Nanobody design against a Streptomyces ANTAR domain-containing protein

A tryptophan near the end of a helix was the most distinctive residue of the binding site on this target, an ANTAR domain-containing protein from Streptomyces. The site was mostly helical and mixed nonpolar side chains with arginines and glutamates. All structures and binding outcomes here were predicted by computer, and none was measured in an assay.

Target sequence: MTGQYADPDPLTTLQEEVGQLRRAVASHAIIDQAIGVVITVGSLHPEHGWAVLRHISQHTNIKLRDVAHLLVRWPATGRLPERIREALPAAVDHARSTAPAGRADREDGRTG

Starting nanobody: EVQLVESGGGLVQAGGSLRLSCVASGIKLGNHPMAWYRQPPGNERDWVATILNGRTNYADSVKGRFTVSRDNAKNTLYLQMNSLEPEDTATYYCWDFRNAIWGQGTLVTVSS

Backbone model:
Amino acid sequence: MTGQYADPDPLTTLQEEVGQLRRAVASHAIIDQAIGVVITVGSLHPEHGWAVLRHISQHTNIKLRDVAHLLVRWPATGRLPERIREALPAAVDHARSTAPAGRADREDGRTG
Amino acid sequence: EVQLVESGGGLVQAGGSLRLSCVASGIKLGNHPMAWYRQPPGNERDWVATILNGRTNYADSVKGRFTVSRDNAKNTLYLQMNSLEPEDTATYYCWDFRNAIWGQGTLVTVSS
């Protein structure tokens, strides 16, 4: 019978947690940057940008973080894999169709 | 109402040229990010070209043969297609990222 793992000391546990949190922050940063790209290209509310990335990731089977890295480099390089370019219109259309909380009017329903 | 209307498709022999037009109504295209896509018979819709921030990018299969241009005075996006091949046979669609709309498509048939 093998015993349980030895309990790591509290400092080692905290160092591991800090490492995990730092990686999560970095991952959120690239996703946030990619959201900025797609909401600019598609004139989307920022709340819809996540939906674009998720839709692309789901329909291309490319991991979300990798989609984000590619999108972030796209405006400067002009390069984007054809699979992502093919998924983009449906992703943008889907994101615009999803009504976020707090947005009730349409542009054509307003005076100037 | 915002609409995109493609025209200029038709039957052409291999090696020939066509110029497709995408006329917008209800909006001014201005500097909208836009793209051309095509759907070969019985196949999925493929990316052809994009215009974004005054830059154009092309799928490898059409690079050097196709050119995107925009005439804002006519509110029109163009696709000049030269050295056409039977593999270019498809319905061609324009896409406006900012309004998330497709045109109705124009059929291009390239005979050998």
């Amino acid at each position: 019978m093998t015993g349980q793992y030895a309990d790591p000391d509290p400092l080692t546990t905290l160092q591991e947690e800090v490492g995990q949190l730092r990686r999560a922050v970095a991952s959120h940063a690239i996703i946030d940057q990619a959201i900025g790209v797609v909401i600019t290209v598609g004139s989307l509310h920022p709340e819809h940008g996540w939906a674009v990335l998720r839709h692309i990731s789901q329909h291309t089977n490319i991991k979300l973080r990798d989609v984000a890295h590619l999108l972030v480099r796209w405006p400067a390089t002009g390069r984007l894999p054809e699979r992502i370019r093919e998924a983009l219109p449906a992703a943008v259309d889907h994101a615009r169709s999803t009504a976020p909380a707090g947005r009730a009017d349409r542009e054509d329903g307003r005076t100037g | 109402e915002v609409q995109l209307v493609e025209s200029g498709g038709g039957l052409v022999q291999a090696g020939g040229s066509l110029r497709l037009s995408c006329v917008a109504s209800g909006i001014k295209l201005g500097n909208h990010p836009m793209a051309w896509y095509r759907q070969p018979p019985g196949n999925e819709r493929d990316w052809v070209a994009t215009i974004l921030n005054g830059r154009t990018n092309y799928a490898d299969s059409v690079k050097g043969r196709f050119t995107v241009s925009r005439d804002n005075a006519k509110n029109t996006l163009y696709l000049q297609m030269n050295s056409l091949e039977p593999e270019d046979t498809a319905t061609y669609y324009c896409w406006d990222f900012r309004n998330a709309i497709w045109g109705q498509g124009t059929l291009v048939t390239v005979s050998s």

Numbering ran sequentially along each chain rather than following an antibody scheme. At the start, binder L52 lay against that tryptophan, target W74, while binder P33 and F97 met target V41. Framework residues Y37, W47 and W102 of the binder rested on the helix carrying target R85 and P89. In each round, a script made changes to the running best, beginning with the starting nanobody.

Round 1 tried P33N/F97Y, and the modelled interaction became much weaker. Binder P33 in CDR1 and F97 in CDR3 had both covered target V41, with F97 also reaching target L88. The variant could not be placed reliably. Both changes brought polar groups to a greasy surface, a plausible cost.

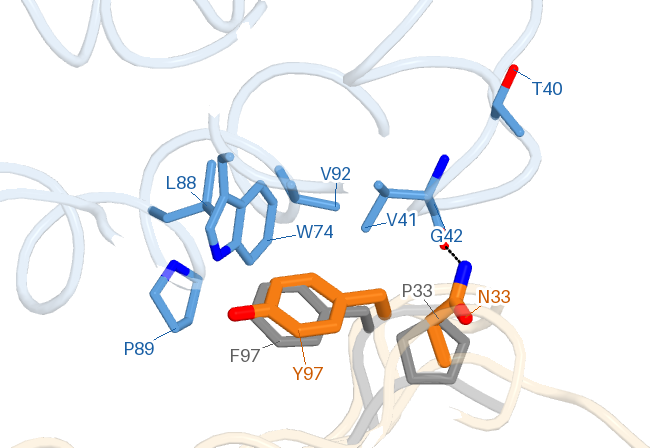
P33N/F97Y near target V41, W74 and L88, with old side chains gray, new ones orange and target residues blue. Only one of the repeated predictions is pictured each time, with dashes for its possible hydrogen bonds; the text goes by what most predictions agree on, which may be fewer bonds.

With N57E/F97M in round 2, the modelled interaction grew stronger, and this became the running best. In CDR2, binder N57 had hydrogen bonded to the backbone of target G78. Glutamate still lay against G78, but formed a salt bridge with target R85 and a hydrogen bond to target W74. Binder M97 kept the contacts with target V41 and L88 and added W74, while binder W95 gained L88. Charge pairing and a flexible nonpolar chain may both have helped.

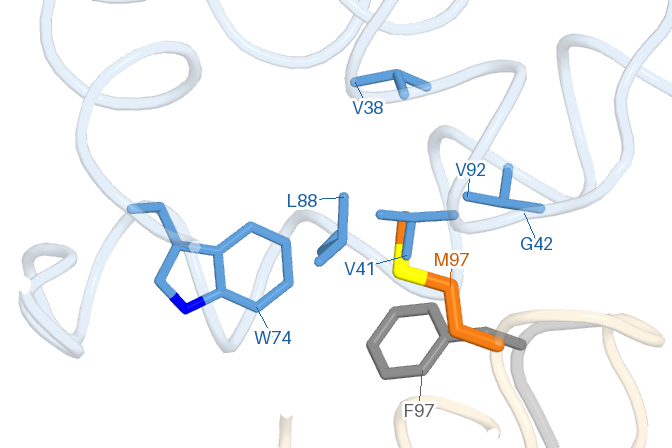
F97M among target V41, W74 and L88.

Round 3, W95Y/N99E, left the modelled interaction far weaker. In CDR3, binder W95 had spread across target L88, P89 and V92, whereas tyrosine only grazed target W74 and R85. Binder N99 had brushed target R96, and glutamate found no lasting partner. Binder M97 also lost target L88. The broad indole probably suited this nonpolar helix face better than a smaller phenol.

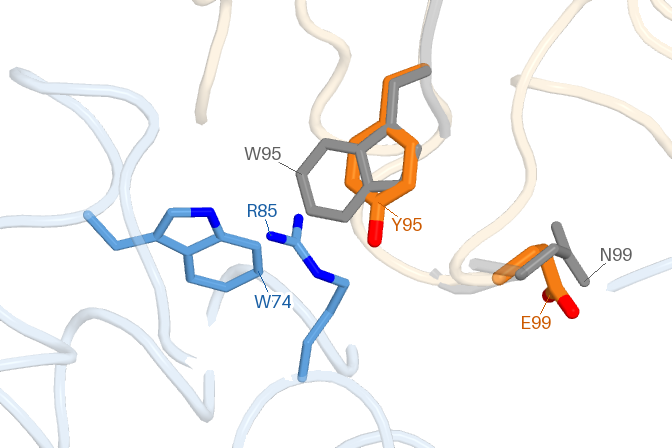
W95Y/N99E with target W74 and R85, the old binder overlaid on the new pose.

Round 4 made E57M/M97F, which greatly weakened the modelled interaction. Methionine could not replace the salt bridge from binder E57 to target R85, and no dependable pose emerged. With F97 restored, this variant differed from the starting nanobody only by methionine in place of asparagine at 57, suggesting that the position preferred a polar group.

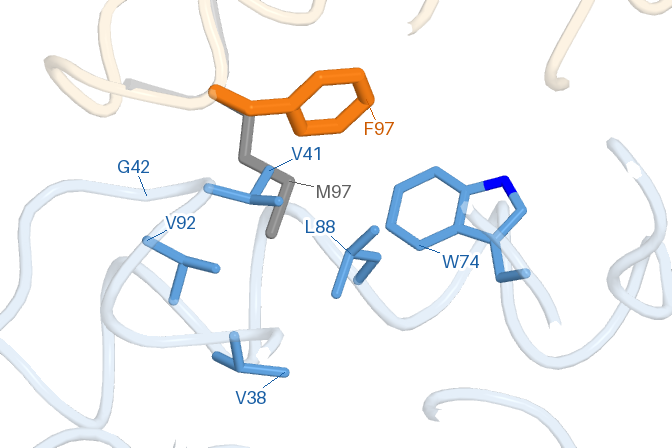
M97F overlaid on the earlier pose, near target V41, W74 and L88.

After R55Y/R98F in round 5, the modelled interaction was much weaker. In CDR2, binder Y55 kept arginine's hydrogen bond to the backbone of target A76 and lay along A76, T77 and G78. In CDR3, binder F98 lost arginine's hydrogen bond to target S43 but gained a backbone bond with target V41. Binder Y37 stopped packing against target R85. These mixed gains and losses did not explain so large a drop.

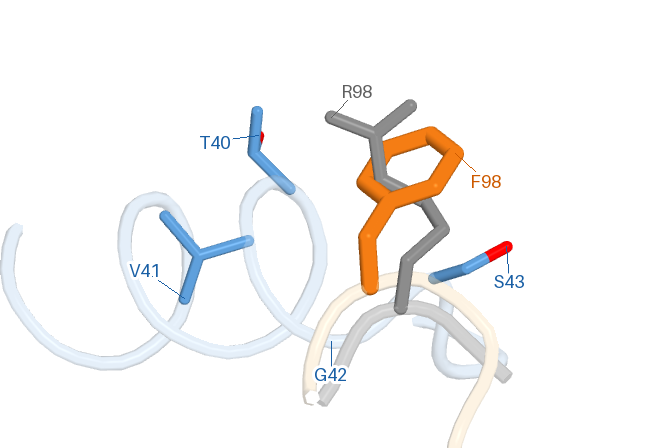
R98F beside target V41, G42 and S43.

Round 6 introduced L52P/R98M, and the modelled interaction weakened sharply. Binder L52 in CDR2 had rested on target W74 and P75, and binder R98 had bonded to target S43. The variant's placement was uncertain. Proline may have distorted CDR2, and the methionine side chain had no hydrogen bond donor to offer.

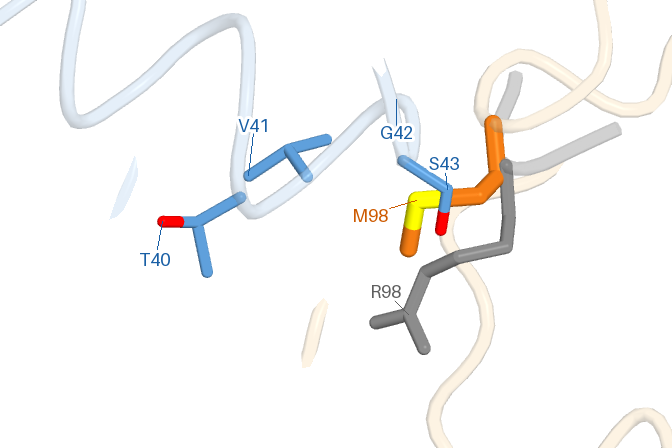
R98M overlaid on the earlier pose, beside target T40 to S43.

L52I/R98K, in round 7, gave a far weaker modelled interaction. Binder I52 held target W74 but lost P75. Binder K98 bonded to the backbone of target T40 and, through its own backbone, to target S43, but the backbone bond to target R96 disappeared. Since both changes preserved chemical class, shape seemed to matter at one or both positions.

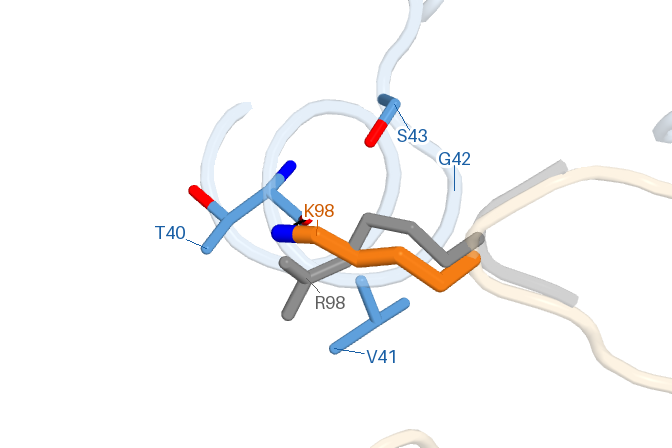
R98K next to target T40 and S43.

Round 8 paired T50K/R98K, making the modelled interaction much weaker. Binder T50 in CDR2 had hydrogen bonded to target R85, so lysine there would have set two positive charges together. No trustworthy pose resulted. R98K had still allowed one in round 7, which pointed suspicion toward T50K.

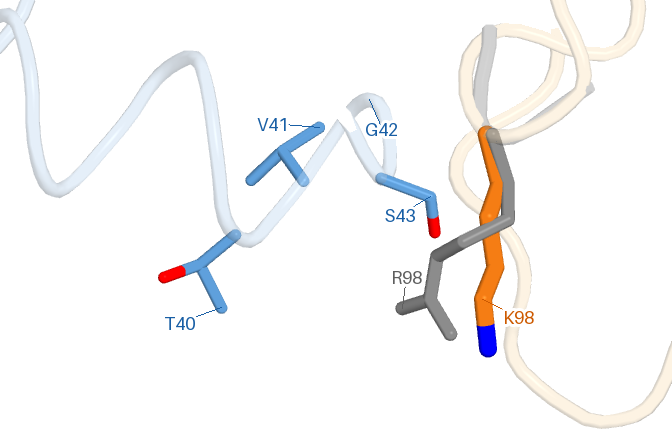
R98K overlaid on the earlier pose, with target T40 to S43.

Round 9 tried L52F/R98N, which strengthened the modelled interaction and was carried forward. Binder F52 kept target W74 and P75 and extended to V41. Binder N98 retained the hydrogen bonds to target S43 and R96, and both its side chain and backbone bonded to the backbone of target V41. Binder P33 also gained target W74, and binder E57 shifted its packing from target R85 to R79. The larger ring plausibly filled out the nonpolar patch while the short amide fitted the exposed backbone, though their contributions could not be separated.

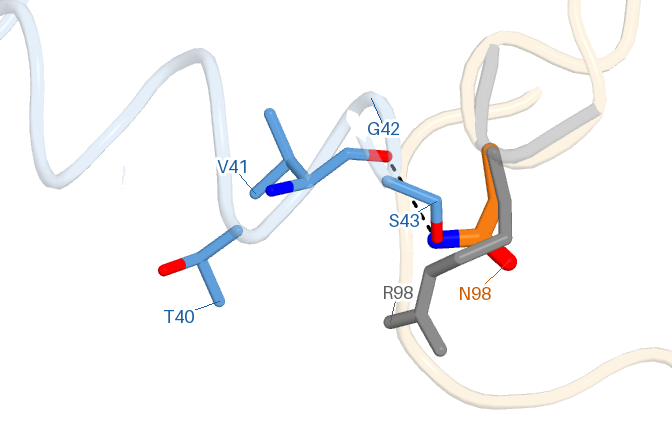
R98N alongside target V41, G42 and S43.

In round 10, P33F/E57F made the modelled interaction far weaker. Binder F33 added target L88 to proline's contacts, but binder F52 lost target W74 and P75, perhaps crowded out by the new ring. Binder F57 lay against target G78, giving up the salt bridge to target R85 and a hydrogen bond to the backbone of target L80. Added bulk apparently did not repay what was displaced.

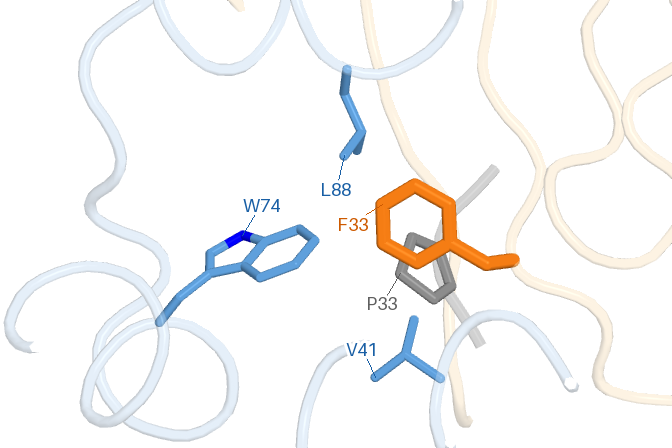
P33F with target V41, W74 and L88.

Round 11 brought R55S/E57R and a much weaker modelled interaction. The variant had no well-defined placement. Serine was probably too short to lie along target A76 to G78 as binder R55 had, and arginine at 57 would have faced target R79 and R85, turning attraction into repulsion.

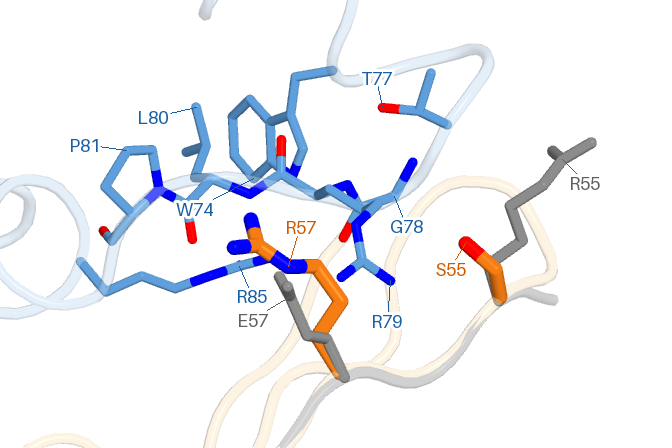
R55S/E57R overlaid on the earlier pose, near target G78, R79 and R85.

Under N98D/N99Y in round 12, the modelled interaction weakened greatly. Binder N98 had bonded to target V41 and S43, while N99 only skimmed target R96. The new contacts could not be trusted. Aspartate resembles asparagine in shape but cannot donate a side-chain hydrogen bond to a backbone carbonyl, a likely handicap here.

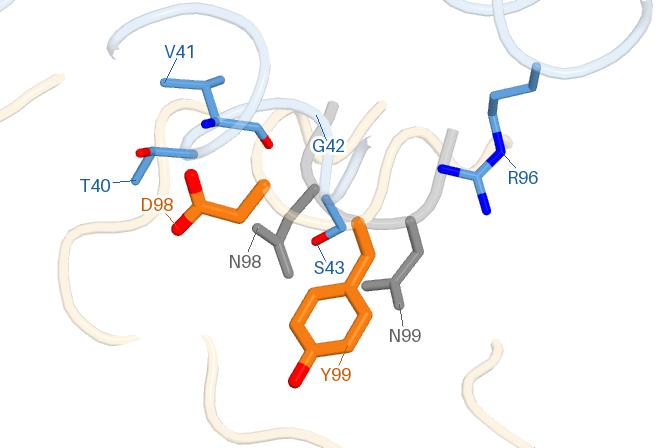
N98D/N99Y near target V41, S43 and R96.

Round 13 tested N98D/N99L, and again the modelled interaction was far weaker. This variant also lacked a reliable pose. The same result with a different residue at binder position 99 suggested that the shared aspartate was responsible, although it was never tried alone.

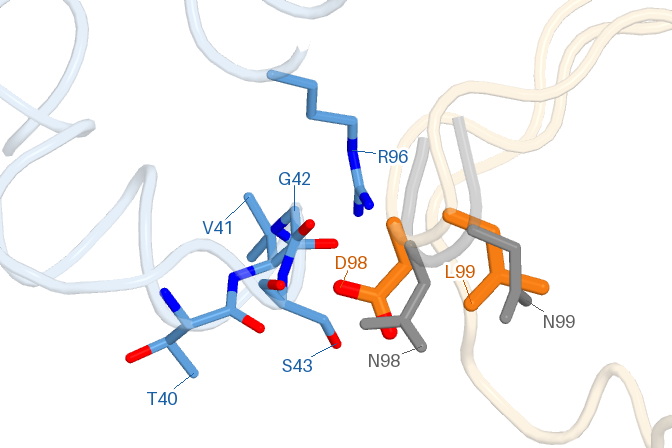
N98D/N99L overlaid on the earlier pose, near target V41, S43 and R96.

Round 14 made H32L/R55K, and a stronger modelled interaction established it as the running best. In CDR1, binder H32 had hardly reached target V41, whereas leucine settled against it. Binder K55 still lay along target A76 to G78, without arginine's hydrogen bond. Extra nonpolar cover for V41 was a plausible reason, but neither change was isolated. In this design, binder E57 was left only lightly touching target G78, R79 and R85.

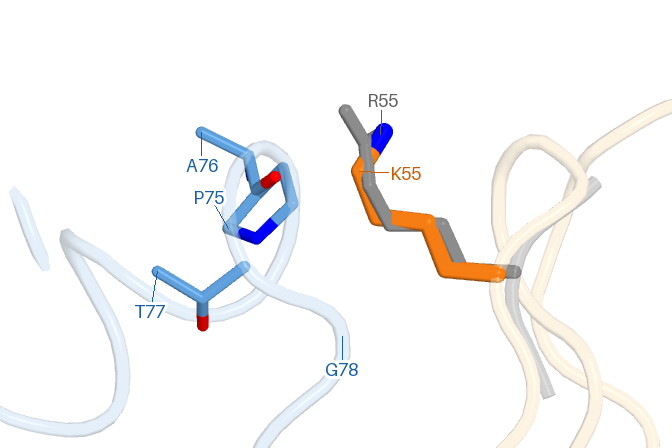
R55K beside target A76, T77 and G78.

E57R/W95Q followed in round 15 and weakened the modelled interaction severely. The complex could not be modelled with confidence. Glutamine removed the binder's broad ring from target L88, P89 and V92, and arginine again brought positive charge toward target R79 and R85. Either could have been costly.

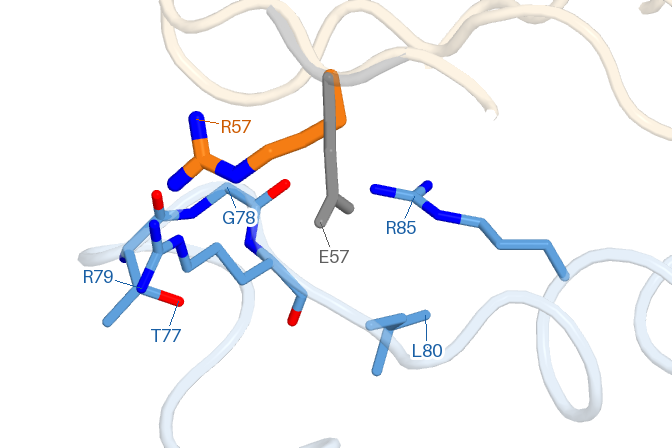
E57R overlaid on the earlier pose, with target G78, R79 and R85.

With F52T/M97V in round 16, the modelled interaction became much weaker. Binder F52 and M97 had both pressed against target V41 and W74. Their short, branched replacements probably could not reach across that patch, and the variant found no convincing pose.

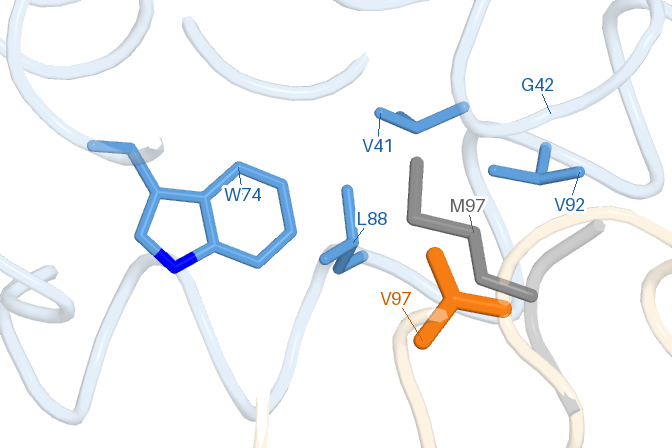
M97V overlaid on the earlier pose, among target V41, W74 and L88.

Round 17, F52L/E57D, gave a weaker modelled interaction. Binder D57 formed salt bridges with target R79 and R85 and bonded to the backbone of target L80. However, binder L52 kept only target W74, losing V41 and P75. Binder L32 also lost target V41, binder P33 lost W74, and binder N53 lost its bond to the P75 backbone. The new charge pairs seemingly could not offset the loosened nonpolar cluster.

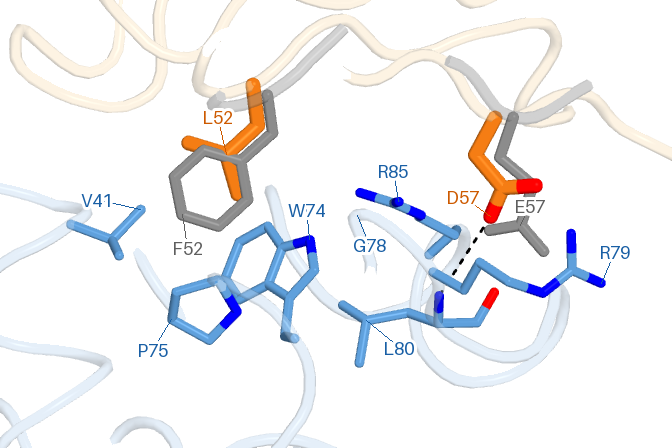
F52L/E57D with target V41, W74, P75, R79 and R85.

In round 18, M97A/N99W left the modelled interaction far weaker. Where binder M97 had spanned target V41, W74 and L88, alanine made only glancing contacts, and binder L32 and F52 both slipped off V41. Binder W99 merely brushed target R96, as asparagine had. Losing the methionine's bulk was the likelier cause.

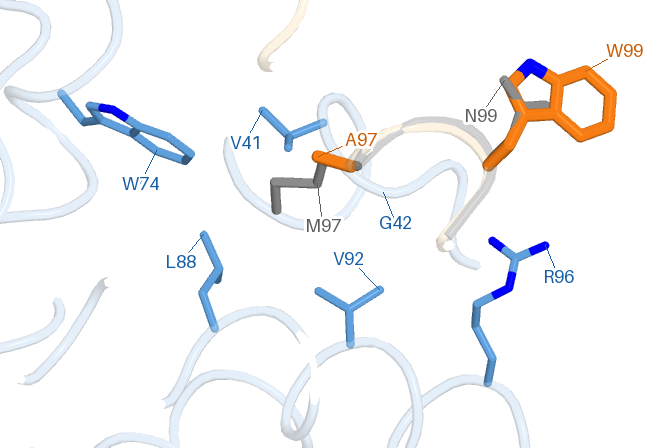
M97A/N99W near target V41, W74, L88 and R96.

Round 19 tried F52Y/K55L, and the modelled interaction weakened greatly. No reliable placement was found. Tyrosine may have pushed a hydroxyl into the nonpolar contact between binder F52 and target V41, W74 and P75. Branched leucine may also have followed target A76 to G78 less well than flexible lysine.

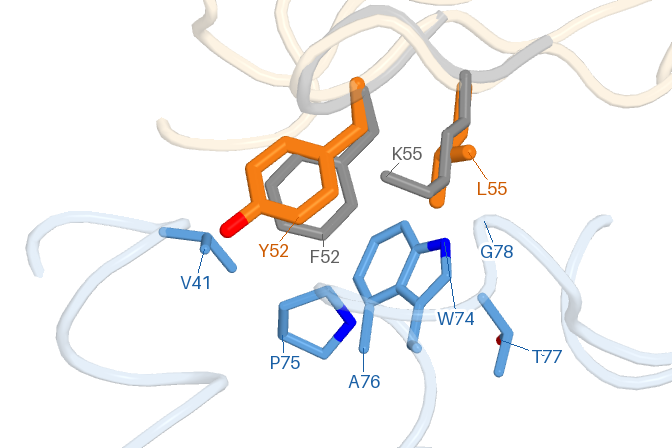
F52Y/K55L overlaid on the earlier pose, near target V41 and W74 to G78.

The best design overall came from round 14 and carried H32L/L52F/R55K/N57E/F97M/R98N. Its modelled interaction was far stronger than that of the starting nanobody, and its interface was predicted with confidence.

Final nanobody: EVQLVESGGGLVQAGGSLRLSCVASGIKLGNLPMAWYRQPPGNERDWVATIFNGKTEYADSVKGRFTVSRDNAKNTLYLQMNSLEPEDTATYYCWDMNNAIWGQGTLVTVSS

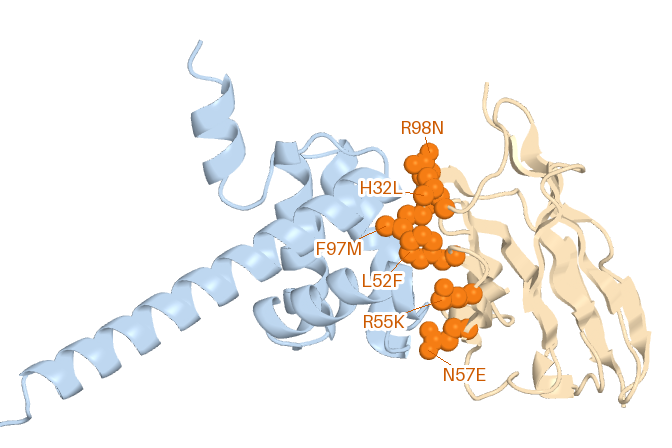
The whole final complex, with the target pale blue, the binder pale orange and side chains that differ from the start as orange spheres.

Because changes came in pairs, the preferences of single positions remained inferences. The predictions favored close nonpolar cover over target V41 and W74, supplied by binder L32, P33, F52 and M97, with binder W95 across target L88, P89 and V92. Around that core they favored polar binder residues: asparagine at 98 for target S43 and the V41 backbone, threonine at 50 for target R85, glutamate at 57 near target R79 and R85, and a long, flexible lysine at 55 along target A76 to G78. Binder position 99 offered little contact. The predictions disfavored designs that shrank the core side chains or made them polar, put a bulky ring at 33, placed positive charge at 50 or 57, made 57 nonpolar, or gave 98 an acidic or greasy side chain.